How does a small helical protein grip a surface that mixes oily side chains with acids, histidines and backbone polar groups? Covering the oily parts is favorable, but any polar group shut away from water needs a new partner. That is the problem this site on a bacterial ParB-like nuclease domain-containing protein poses to our 83-residue minibinder. Every structure and binding outcome here is computed, not measured.

The target: MSKKKEGQRKHLEPKWKHAPDEHDFPAARDYLALLMEDTEIDAVVEAMAGAETIYKHAKDILRASTLPELPTSNRHVASDLEKIKSSQPLSPILLIRGELSSGIPLVIADGYHRVCAVYSIDENAEVPCRLVGYRKSSLDMTLS

The starting binder: DDYYASDDFLERLYRRLRVLSAQRLYYLYERGDSPEYAYAVIRRLAEEFLEGLDDEERERLIRRFERRLFRRIFRALFGWDDD

In silico complex, binder last:
């Protein structure tokens, strides 16, 4: 039987769930606690729960976030790669829109390892995301 | 007058510093870098980021940043506690 070298194809396509997993939101809260106050976290996570799914290229997510690619030897990236290889679906990425006027980059609230895993396979891969903005503050209003 | 001393300007600058430094610190943590090395990198980033402020404003923001760094970020990632 001819072996179609499926493991060598650069076109290995990740499978994606249509919506975030329930545990993705607590994980996003834990990460966002490093970046912002609890009241802002509540607003952002609530917005993510209601946001529609859009698609972004993996390379654009990393570039806009200014985060480097984690090595594939990172155990969480390796775990996501195993899911991709075994056709197990990944959950969408949770994103917070950057604030260009203040120089704040895109924030990957959840899914940094998944983005890195997908990027290592194909930097142009389309990744489902929920992208929300920050709540406007008095500081942001004075900038306008 | 006091363009660089305005509370709104300093708050936006601090918010930017907090986001950028937390992201870099998380990356260093995920790479397995030591907390001592990660702290040194983040401290240098903060000093460079605030370089354009006058000395009084820079000192004030650095102290605020260091308190936040220990209380929230290093405790969450590395388990450090400086109560």

Each mutant is made from the best design so far, the reference, and compared with it.

Would you expect Q23N to improve on the starting design?

Result: No, it is predicted to be a large step backward. Gln23, on the binder's first helix, hydrogen-bonds to the backbone of target Ser65. Asparagine keeps the amide on a chain one carbon shorter, so it may fall short, though the mutant has no reliable placement in which to check.

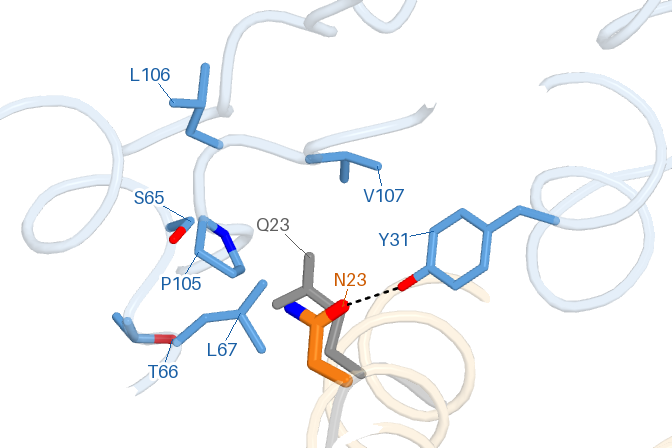
Q23N near target Ser65 and Leu67, with the old side chain gray, the new one orange and target residues blue. These views use one predicted model apiece and draw its polar contacts as dashes; some don't hold up in repeat predictions, and the text doesn't count them.

Does R15M+Y26K+I73V make a better or a worse binder?

Result: A much worse one, by prediction, with no trustworthy docking. In the reference, Arg15 forms salt bridges with target Glu40 and Glu99, Tyr26 lies against target Tyr31 and Tyr112, and third-helix Ile73 grazes target Leu34. Losing either the charge or the ring could be costly, but we cannot apportion blame.

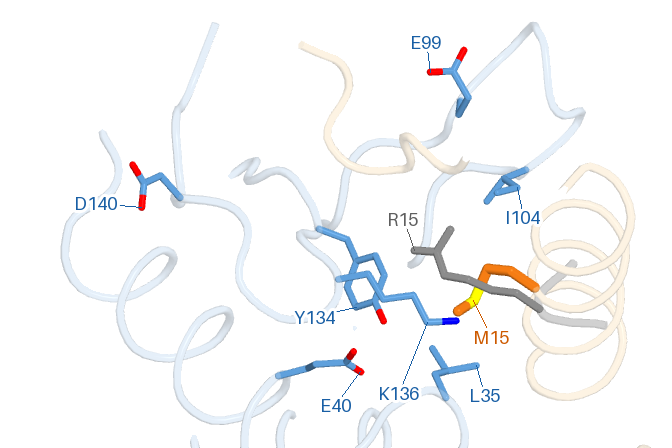
R15M near target Glu40, Glu99 and Ile104.

Before W80R goes on an order sheet, does it hurt binding?

Result: No, it is predicted to be essentially neutral. Neither tryptophan nor arginine holds a lasting target contact from this binder loop, which probably explains the tolerance. The reference stays.

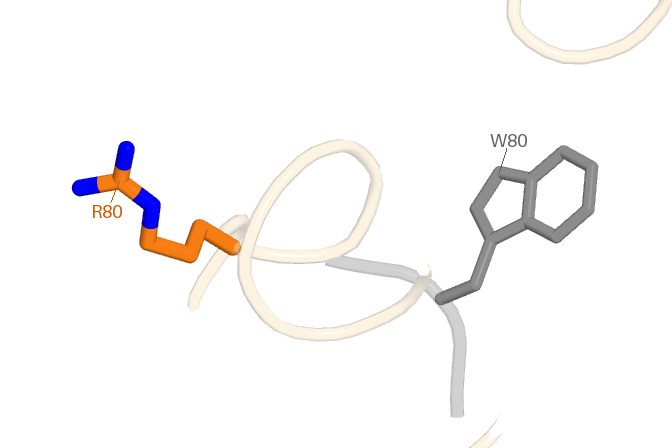
W80R, with the old binder laid onto the new pose and no target residue near enough to draw.

How would you rate E11D+R15L+E30T against the reference?

Result: It is expected to underperform badly, and finds no convincing fit. Binder Glu11 has no steady partner, but leucine cannot make Arg15's salt bridges. Threonine also lacks the reach and charge of Glu30, which rests on target Leu70 and hydrogen-bonds to target Asn74 and His113. Either loss could matter.

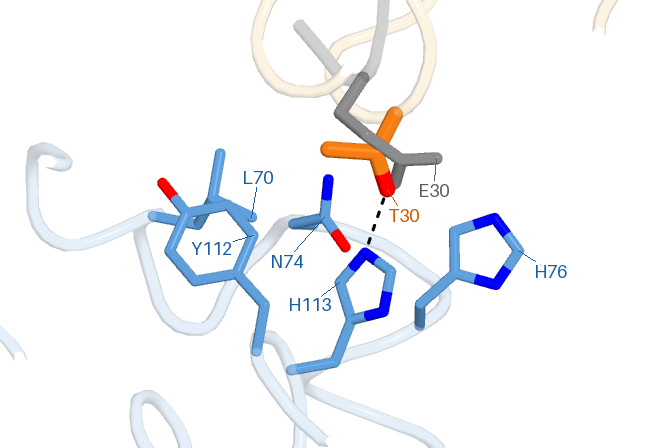
E30T near target Leu70, Asn74 and His113.

Following E11T+R15N+Q23R, how does the binder compare?

Result: It is predicted to bind far worse, and its position is uncertain. The binder again loses Arg15's charge, while a long cation replaces the glutamine that bonds to target Ser65. Crowding there is plausible, but these swaps arrive together.

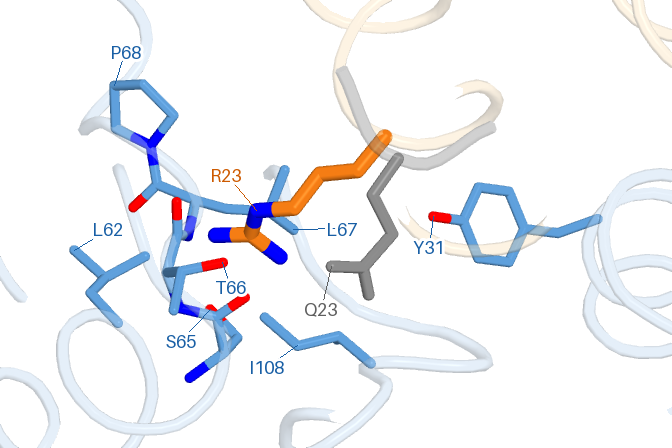
Q23R laid onto the earlier design's pose, near target Tyr31, Ser65 and Leu67.

If A22G were adopted, would it be worth keeping?

Result: Yes, predicted binding improves, and this mutant becomes the reference. First-helix Ala22 sits against target Leu34 and Leu35, which glycine only brushes. Yet binder Arg18 gains a salt bridge to target Glu40, Gln23 meets target Leu67, and Tyr26 meets target Leu34. Glycine usually costs a helix stability, but removing the methyl group may let this one settle better against the target.

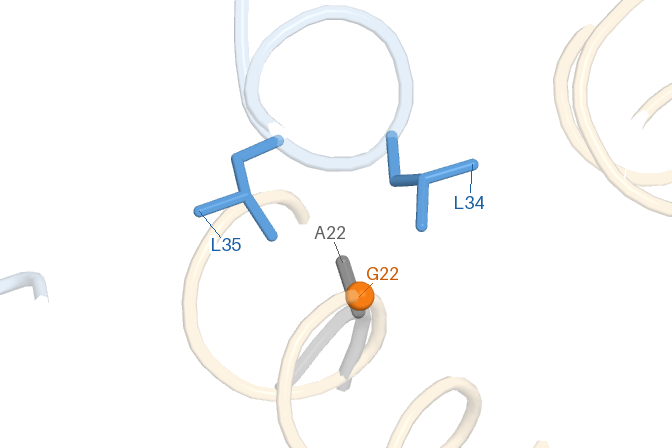
A22G beside target Leu34 and Leu35.

Is R18G an improvement on this reference?

Result: No, the computed outcome is a major setback. From the first helix, Arg18 pairs with target Glu37 and Glu40, lies along target Leu35 and Met36, and hydrogen-bonds to that leucine's backbone. Glycine merely skims target Leu34 and Leu35, and binder Arg15 loses its bridge to target Glu99. Binder Arg64 picks up target Glu37, apparently too little compensation.

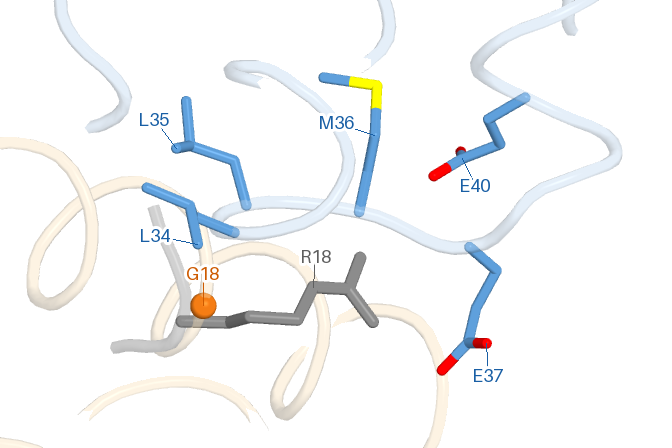
R18G near target Leu35, Met36, Glu37 and Glu40.

Could you judge whether Y27L+L77F+W80R gives a better or a worse binder?

Result: A better binder, as modelled, and all three swaps carry forward. First-helix Tyr27 contacts target Pro68 and Leu70; in the shifted pose, leucine nestles among target Leu67, Pro68 and Tyr112, a setting that seems to suit a compact nonpolar group. Third-helix Phe77 gives up Leu77's contact with target Leu34, and Arg80 just reaches target Asp30.

Elsewhere, binder Ala76 now meets target Leu34, Arg72 moves its backbone hydrogen bond from target Ala33 to Leu34, and Arg12 meets target Ser102. Binder Gln23 loses its bond to target Ser65, and Glu30 leaves target Leu70. W80R was neutral alone in the starting design, hinting at the other two swaps, but neither is isolated.

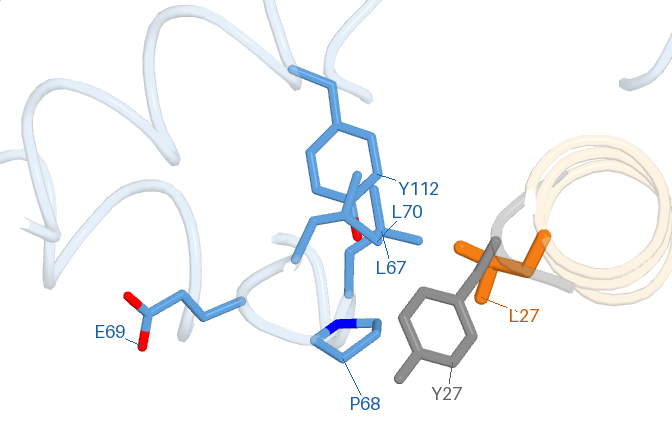
Y27L near target Leu67, Pro68, Leu70 and Tyr112.

Before we order I73R, would you say it harms binding?

Result: Yes, predicted binding suffers greatly. Third-helix Ile73 now has no steady target contact, whereas arginine touches target Leu34 and hydrogen-bonds to its backbone. But the binder shifts: Arg72 loses its own bond there, Arg15 loses target Glu40, and Glu30 stops pressing against target His113. The new contact seems to come at the expense of better ones.

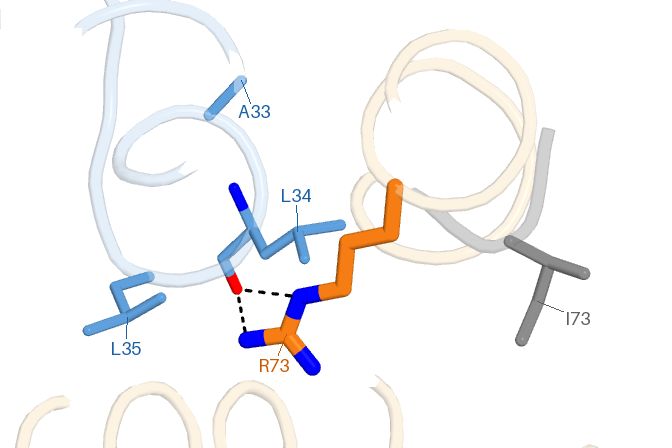
I73R near target Ala33, Leu34 and Leu35, with the old binder laid onto the new pose.

What is your evaluation of E30N?

Result: It is predicted to fall far below the reference. Binder Glu30 hydrogen-bonds to target Asn74 and His113 and leans on the histidine; the shorter, neutral asparagine keeps only the bond to His113. Binder Val19 gains target Leu35, while Arg12 and Arg18 lose their packing with target Ser102 and Met36, respectively. Length, charge or both probably matter.

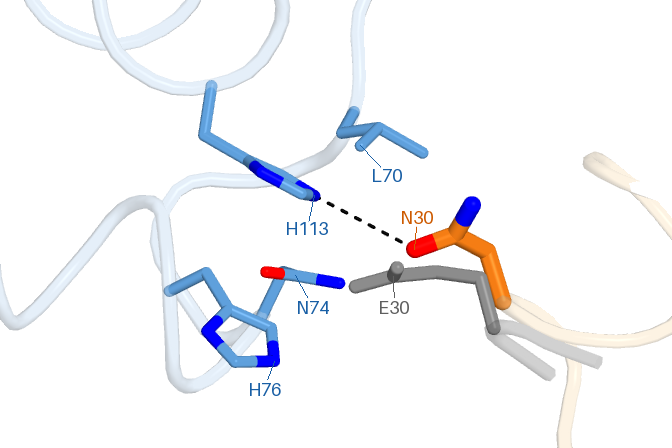
E30N near target Asn74, His76 and His113.

After R16L+E30N+D82G, where does the binder stand?

Result: Its computed binding is much worse, with no dependable arrangement on the target. Besides repeating E30N, this removes first-helix Arg16, which lies over target Gly103 and Ile104 and gives that glycine's backbone a hydrogen bond that leucine cannot. Binder Asp82, in a loop, has no regular partner. Since E30N is damaging alone, the cost of R16L remains unknown.

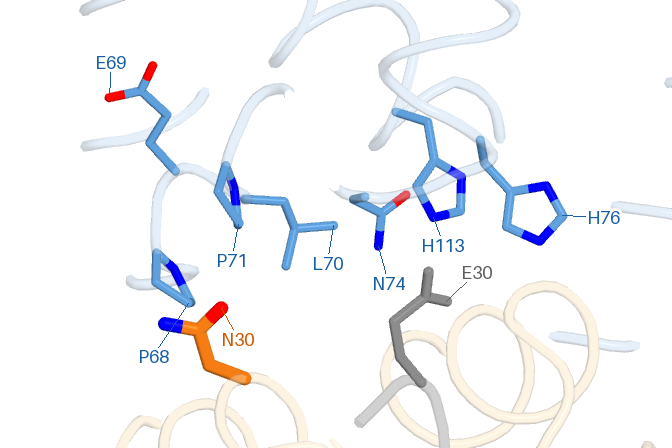
E30N laid onto the earlier design's pose, near target Leu70, Asn74 and His113.

Would D8N+E30K+D82N be worth adopting?

Result: No, modelled binding declines steeply. The two loop positions make no lasting target contact before or after. Binder Lys30 loses glutamate's bonds to target Asn74 and His113 and only grazes target His76. That is the likeliest cause, suggesting that length without a hydrogen-bond acceptor is not enough.

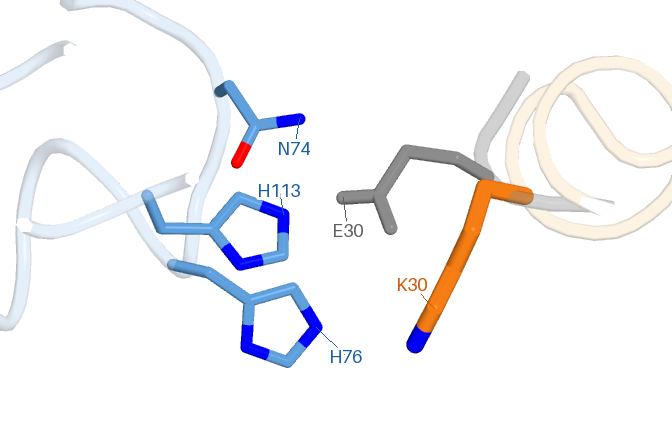
E30K near target Asn74, His76 and His113.

Would you call E30N+D82G+D83N an improvement?

Result: No, it is a long step backward in the prediction. Binder Asn30 again keeps only the bond to target His113. In the tail, Gly82 stays unengaged and Asn83 newly brushes target Ala27, Asp110 and His113. Added contacts, such as binder Arg15 with target Tyr134, do not rescue it.

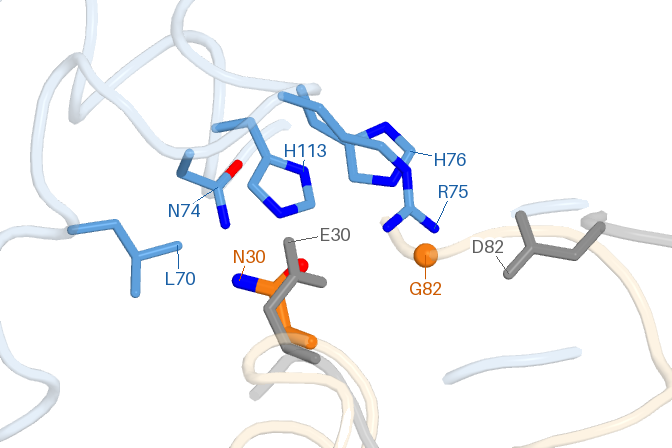
E30N+D82G, with target Asn74, Arg75, His76 and His113.

Does A76G turn this into a better or a worse binder?

Result: A far worse binder is predicted. Third-helix Ala76 rests its methyl group on target Leu34, and glycine loses that contact. The pose shifts, bringing binder Phe77 onto that leucine but breaking Arg72's bond to its backbone. Unlike Ala22, this alanine seems to help seat the binder, and it may also steady its helix.

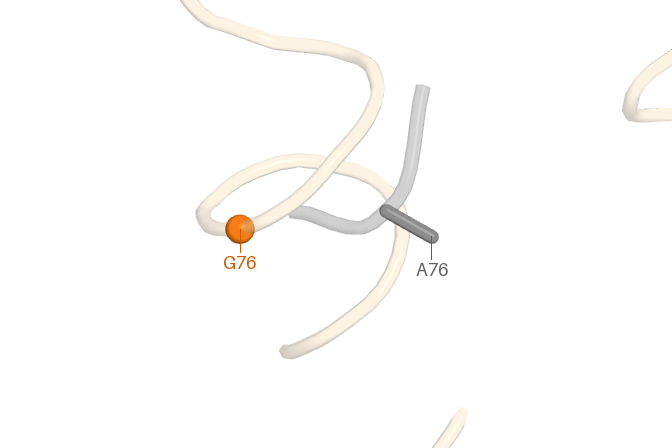
A76G, with the old binder laid onto the new pose and no target residue within drawing range.

Suppose we order Q23N in the present reference: does binding suffer?

Result: Yes, severely, according to the prediction, and again no placement is reliable. Binder Gln23 now lies against target Leu67 without bonding to Ser65, so losing that bond cannot explain both failures. Insufficient reach would fit both.

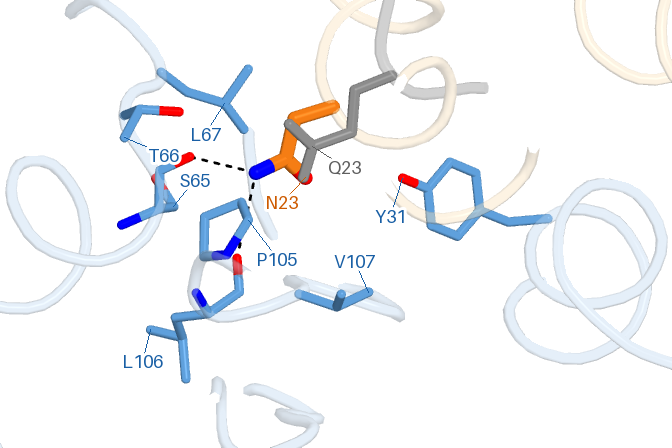
Q23N near target Tyr31, Leu67 and Pro105.

How do you assess R16L+Q23N+Y26K?

Result: It is expected to trail far behind the reference, with no credible docking. The binder loses Arg16's grip on target Gly103 and replaces Tyr26, whose ring lies against target Tyr31 and His113, with a hydrogen bond to the latter. Lysine is an unlikely substitute, but Q23N alone could account for the outcome.

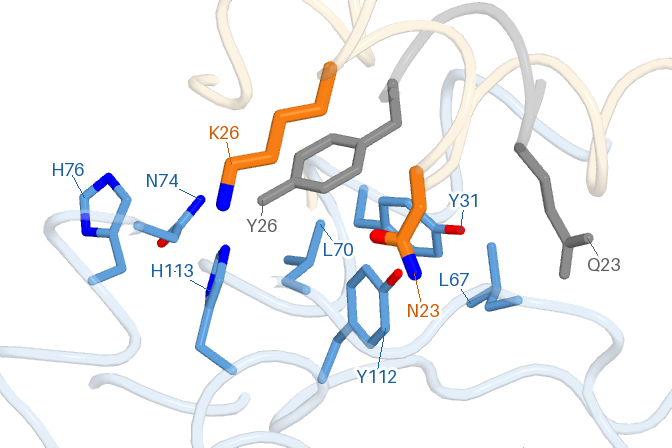
Q23N+Y26K laid onto the earlier design's pose, near target Tyr31, Leu67 and His113.

Following S6A+R72D+D81S, how does binding compare?

Result: It is predicted to be much weaker. Neither loop position engages the target steadily, before or after. Third-helix Arg72 hydrogen-bonds to the backbone of target Leu34, whereas short, negative aspartate only skims target Ala33 and Leu34. The binder shifts and loses packing with target Ser102 and Met36. R72D is the natural suspect, though it is not tested alone.

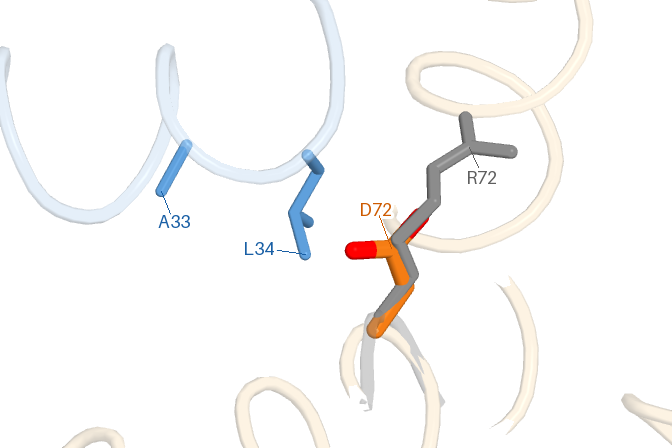
R72D beside target Ala33 and Leu34.

The best design overall carries A22G+Y27L+L77F+W80R. It is predicted to bind far better than the start, with a confidently modelled interface.

Its sequence: DDYYASDDFLERLYRRLRVLSGQRLYLLYERGDSPEYAYAVIRRLAEEFLEGLDDEERERLIRRFERRLFRRIFRAFFGRDDD

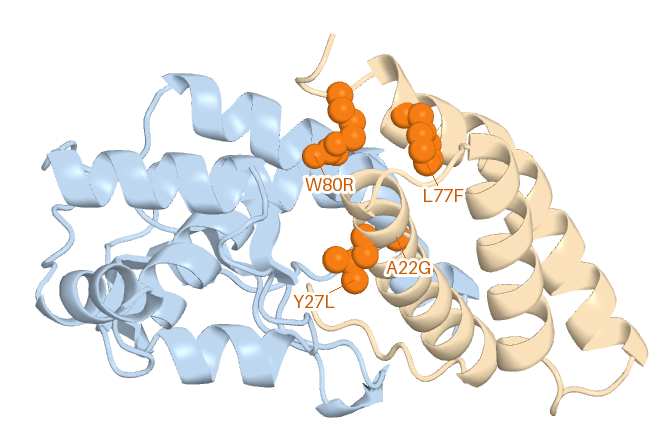
The final complex, target pale blue and binder pale orange, with side chains that differ from the start as orange spheres.

So what does this target want? The predictions favor a first helix with Arg15 and Arg18 facing target Glu37, Glu40 and Glu99, a glutamine at 23 long enough to reach target Leu67, and Glu30 bonding to target Asn74 and His113. Single swaps support binder positions 18, 23 and 30; the case for Arg15, Arg16 and aromatic Tyr26 rests on contacts and combined swaps. The binder's nonpolar Val19 and Leu20 cover target Ile104 and Pro105 but go untested. Glycine is favored over alanine at 22, and leucine at 27 is favored in company with Phe77 and Arg80.

On the third helix, the predictions favor Ala76's methyl group against target Leu34 and a long donor, Arg72, reaching its backbone. They disfavor asparagine at binder position 23, shortening Glu30 or reversing its charge, arginine at 73, and glycine at 18 or 76.